# Designing a minibinder for a Bremerella DUF4259 protein

The target is a DUF4259 domain-containing protein from Bremerella.

Target sequence: MGSWGFGNFQNDAALDYVEGIADQVRSQLVHPDEIEDLLMLMAQVDMLRVLVEHCNARPPEEAELIALRDACLEIFDEEKEEFYSTPEDAAERRDIIAKTFCRFLKVRKDWD

Starting binder sequence: PTLAEAVEALKEALDNGDAEEAEYAFLELLMMLANPPPDFTSQEREDFLEAAEFAVENIERVVELAREHYEEEERAAS

Nothing here is measured in a lab: every structure and every effect is a computational prediction.

## Contacts around target H54 and F6

The I59L variant is predicted to have much lower affinity than the starting design, which is the template until a variant improves on it. Binder I59, in helix 3, rests against target V50 and H54, whereas leucine yields no reliable model of the complex. Both side chains are hydrophobic and equal in size, so the site may depend on where the chain branches.

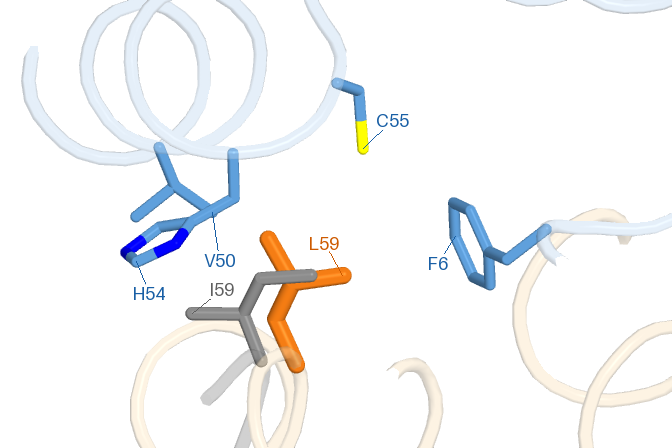
I59L beside target F6, V50, H54 and C55, with the old side chain gray, the new one orange and target residues blue. The close-ups each come from a single predicted structure, whose polar contacts are dashed; the description keeps to bonds found in a majority of the models.

Modeling suggests that E23K/E60D greatly loosens binding. In the template, binder E23 in helix 2 lies against target F6, G7 and F9, and binder E60 in helix 3 meets target H54. The variant cannot be placed with any certainty. Reversing a charge is more drastic than shortening an acid, but the two effects cannot be separated here.

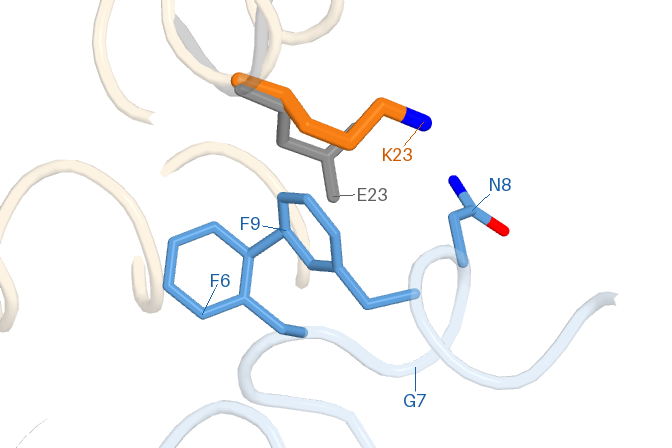
E23K with target F6, G7, N8 and F9.

If the binder takes on L27I/E60D, its engagement will likely be impaired. Binder position 27, in helix 2, trades target F6 and Y17 for W4 and F9, while the shorter D60 hardly reaches target H54. Binder Y24 picks up target W4, and binder F26 and I59 pick up target F6, but binder L49 leaves target L39. The new aromatic contacts apparently do not repay the losses, though neither substitution can be blamed alone.

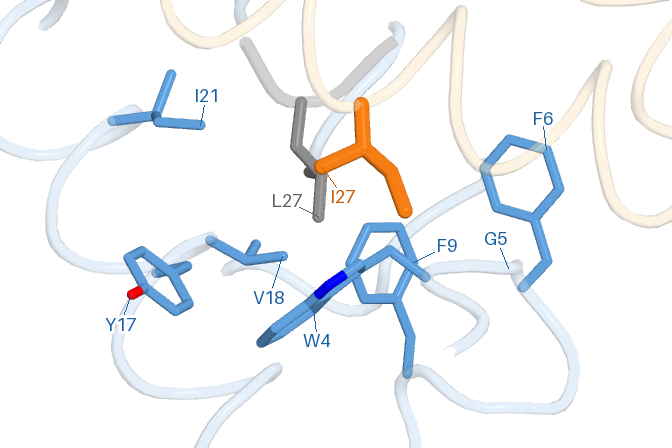
L27I among target residues including W4, F6, F9 and Y17.

## The helical face at target Q44 and M47

For L33F, predicted binding is lower. Binder L33, near the end of helix 2, sits against target M47 and makes a backbone hydrogen bond to target Q44. Phenylalanine keeps the first contact but loses the bond, perhaps because its ring displaces the backbone. New contacts from binder I59 and V62 to target F6 do not appear to compensate.

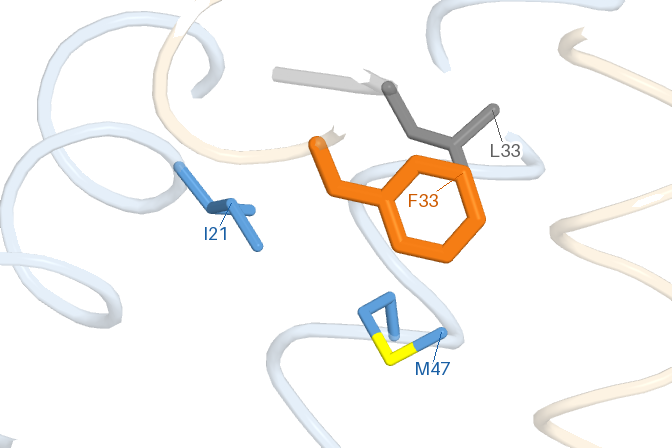
L33F with target I21 and M47.

## The rim and the contacts with target F9 and H54

The E20R variant is expected to bind about as well as the template. Neither side chain at this helix 2 position holds a lasting contact with the target, which probably explains why the charge reversal is tolerated. Binder I59 gains a contact with target F6, to no evident benefit.

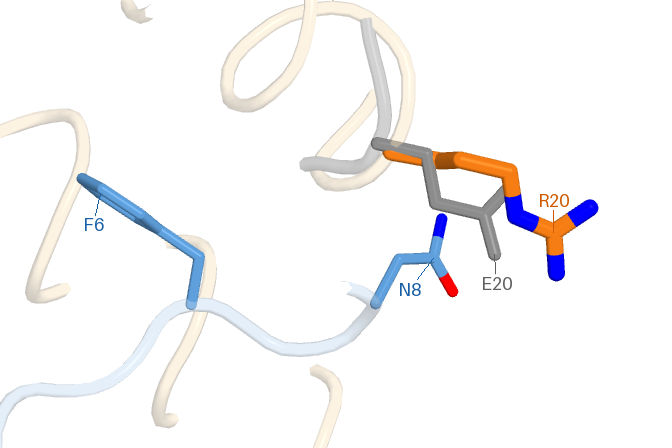
E20R with target F6 and N8.

In the computed complex, E60P is roughly affinity-neutral. Binder E60 leans on target H54, while proline only grazes it. That contact therefore seems dispensable, and this spot in helix 3 appears to tolerate a residue that often disrupts helices.

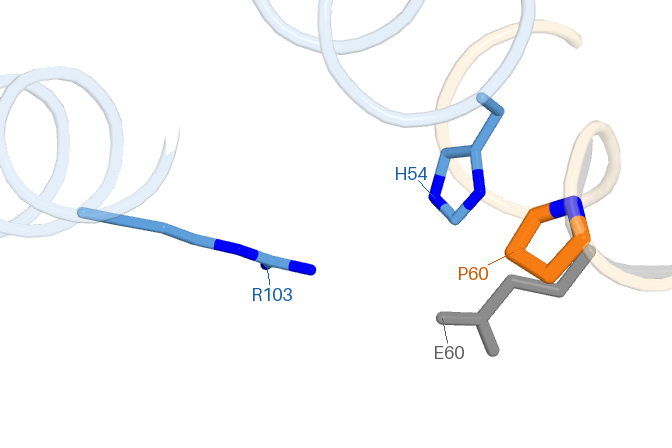
E60P with target H54 and R103.

The modeled complex suggests that S42L leaves binding essentially unchanged. Neither serine nor leucine at this helix 3 position engages the target consistently, so the added hydrophobic surface has no partner. Binder V63 loses its contact with target H54 at no apparent cost. The starting design is still the template.

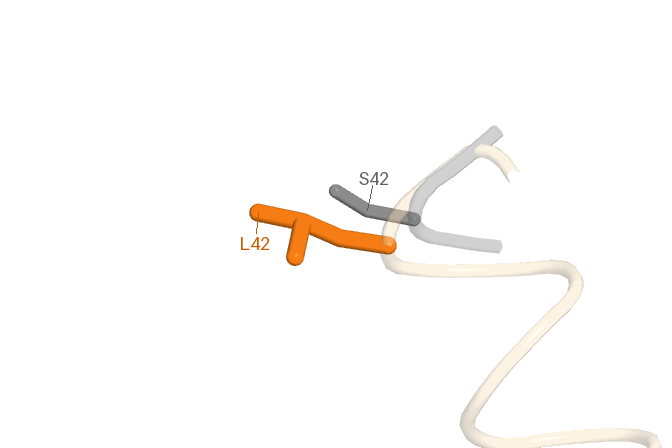
S42L, with no target residue near enough to be drawn.

With A66V, engagement of the target will likely be enhanced. Binder A66, in helix 3, has no stable partner, but valine reaches target F9, although binder V63 lets go of target H54. The two extra methyl groups plausibly close a small gap beside the aromatic ring. This variant becomes the template.

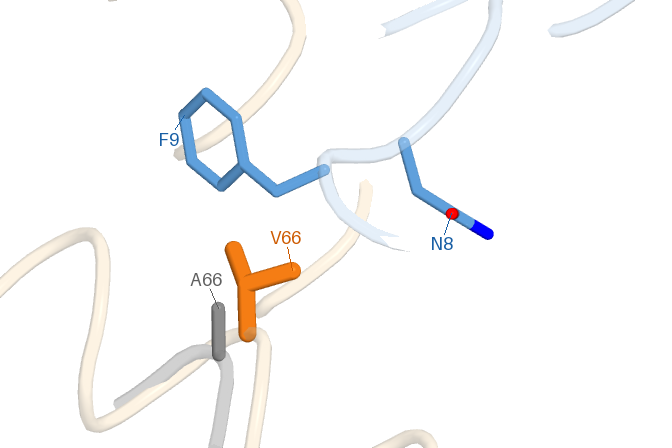
A66V with target N8 and F9.

For V66F, computed binding is lower than for the new template. Both binder residues touch target F9, so the contacts do not explain the drop. One reading is that alanine is too short here and phenylalanine too bulky. Valine stays.

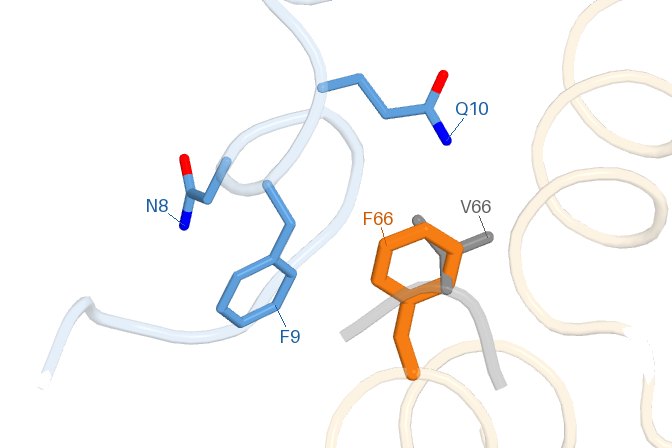
V66F with target N8, F9 and Q10.

The E60K variant is predicted to bind far worse. Binder E60 lies against target H54, and with lysine no dependable bound arrangement emerges. Since proline is tolerated here in the earlier template, losing the acid is unlikely to be the whole cause. A long, positively charged side chain may itself be unwelcome.

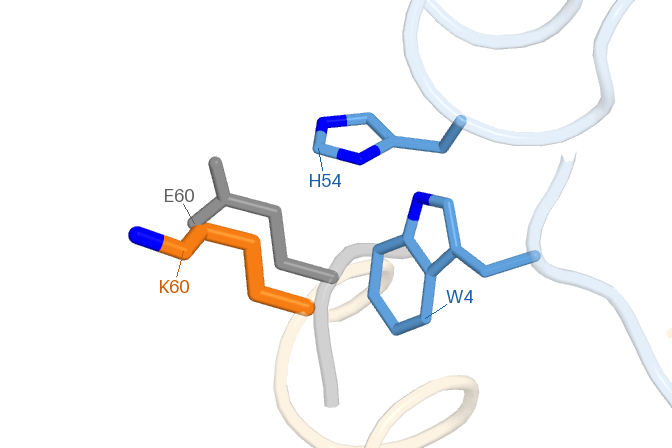
E60K with target W4 and H54.

## Polar contacts with target Q44, D37 and N8

L33N/R45N is modeled as a strongly affinity-reducing change. In the template, binder L33 meets target M47 and Q44, and binder R45 in helix 3 forms a salt bridge with target D37. The variant has no trustworthy placement on the target. It gives up a hydrophobic side chain and a complementary charge together, and either loss could be responsible.

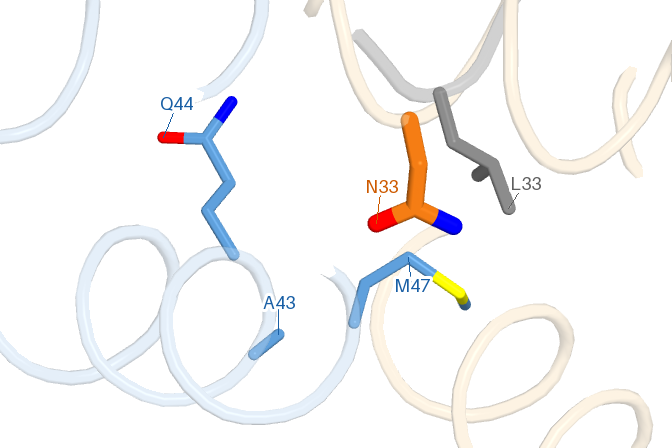
L33N with target A43, Q44 and M47.

The predicted complex indicates that E23D/R45M loosens binding sharply. In this template, binder E23 hydrogen-bonds to the backbone of target N8 and F9, whereas the shorter aspartate bonds only to N8. Binder M45 settles against target M40 but cannot replace the salt bridge to target D37, and binder L49 loses its own contact with target M40. Both polar sites are disturbed, and their shares of the loss are unknown.

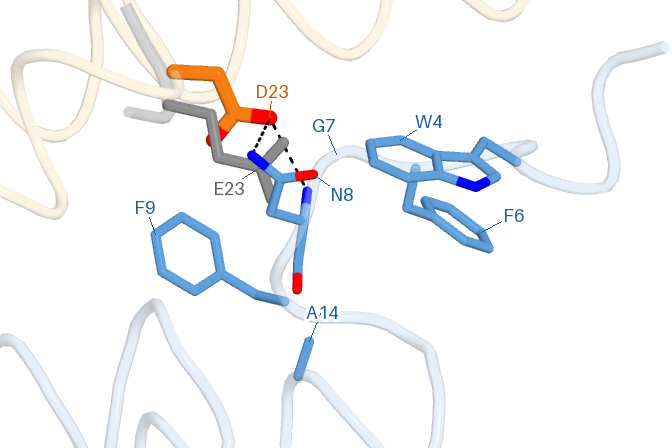
E23D among target residues including F6, G7, N8 and F9.

If the binder takes on E23V, engagement will likely be severely impaired. Valine touches target F9 but has no polar group to bond with the backbone of target N8 and F9. Binder V63 regains target H54, without rescuing the variant. This single substitution suggests that hydrophobic contact is a poor exchange for polarity at position 23.

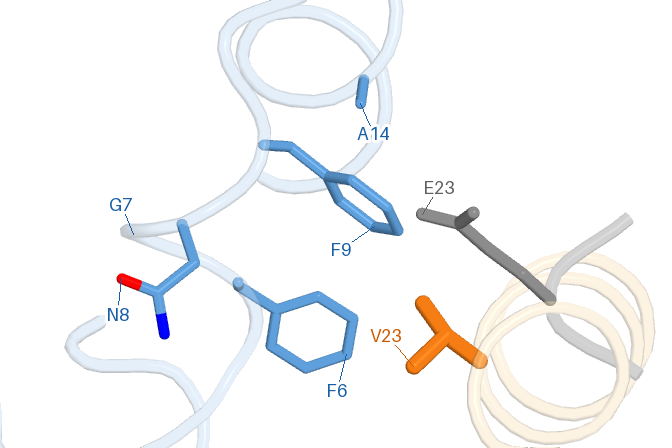
E23V with target F6, G7, N8, F9 and A14.

## The surfaces around target M40 and Y17

For F48W, predicted binding is higher. Binder F48, in helix 3, touches only target M40, while tryptophan spans target M40, A43, Q44 and M47. Its larger ring system covers successive turns of the target helix, which seems to outweigh the loss of the backbone hydrogen bond from binder L33 to target Q44. The template now carries F48W/A66V.

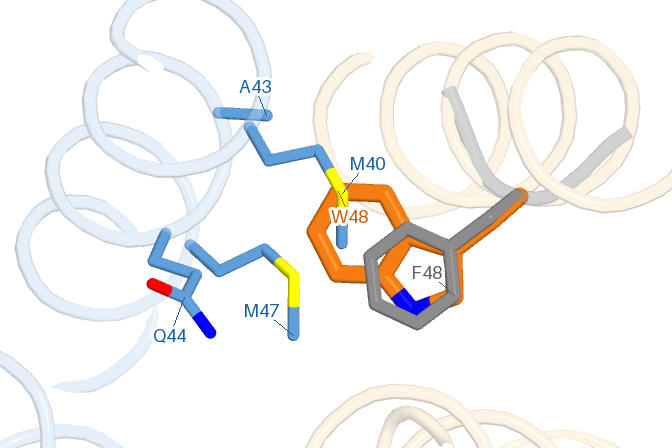
F48W with target M40, A43, Q44 and M47.

The E23Q/M31P variant is expected to bind better than that template. Binder E23 by now only brushes target G7, so it may have little to lose, and Q23 likewise only skims target N11 and A14. In helix 2, binder P31 keeps methionine's partners, target Y17 and I21.

The binder as a whole shifts, however. Its F26 and L30 gain contact with target L51, and its L33 recovers the backbone bond to target Q44, while its A34 and W48 stop resting on target Q24 and M47, respectively. Proline might reshape the helix and so reseat the binder, but neither substitution is tested alone. Both are carried forward.

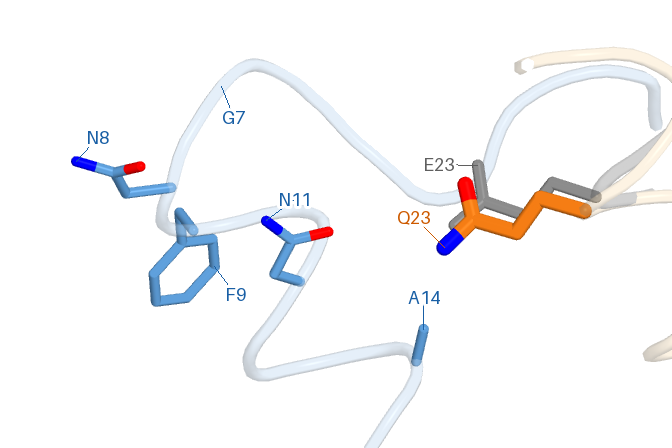
E23Q with target G7, N8, F9, N11 and A14.

The reversion W48F is computed to be affinity-reducing. Binder W48 covers target M40, A43 and Q44, whereas phenylalanine keeps only M40. Packing is also lost between binder R45 and target D37, and between binder V56 and target M47. The larger ring thus appears useful in the shifted arrangement too, and tryptophan stays.

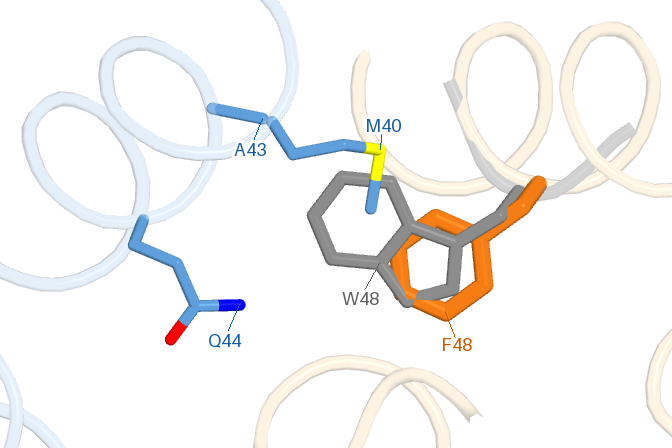
W48F with target M40, A43 and Q44.

## The whole interface

The best design overall carries E23Q/M31P/F48W/A66V. It is predicted to bind far better than the starting design, and its interface is modeled with confidence.

Final binder sequence: PTLAEAVEALKEALDNGDAEEAQYAFLELLPMLANPPPDFTSQEREDWLEAAEFAVENIERVVELVREHYEEEERAAS

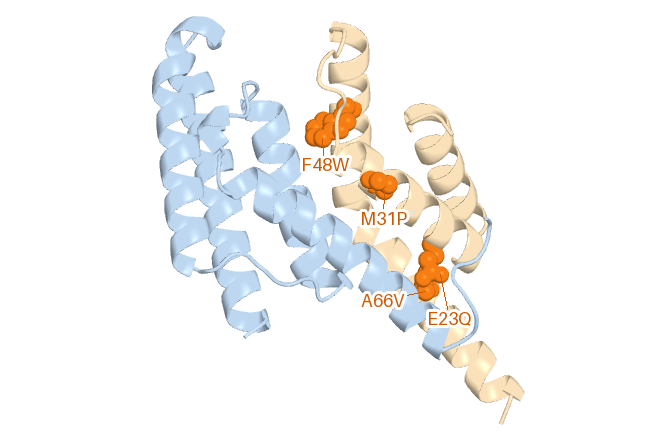
The final complex, with the target pale blue, the binder pale orange and the side chains that differ from the start as orange spheres.

## What the target wants from a binder

The predictions favor a largely hydrophobic face laid across the target's helices. The best-supported choice is tryptophan at binder position 48, over target M40, A43 and Q44, with binder P36, F40 and L49 also gathered around that methionine. In helix 2, binder F26, L27, L30 and P31 together cover target A14, Y17, I21 and L51, and binder L33 meets target M47. In helix 3, binder V56 and I59 share target V50, and isoleucine is strongly preferred to leucine at 59.

Polar contacts frame this face. Binder R45 pairs with target D37 and looks worth keeping, though it is never changed alone. The backbone of binder L33 and A34 bonds to target Q44, binder N35 to target Q24, and binder Y70 to target Q10. At binder position 23, the predictions favor a long polar side chain: glutamate, or glutamine together with P31. At 66 they favor valine over alanine or phenylalanine, although its contact with target F9 is not among those of the final complex.

The predictions argue against binder L59, K60, V23, F33 and F66, and against returning to F48. The pairs E23K/E60D, L27I/E60D, L33N/R45N and E23D/R45M also fare poorly. E20R, S42L and E60P are each tolerated in the starting design but bring no expected gain.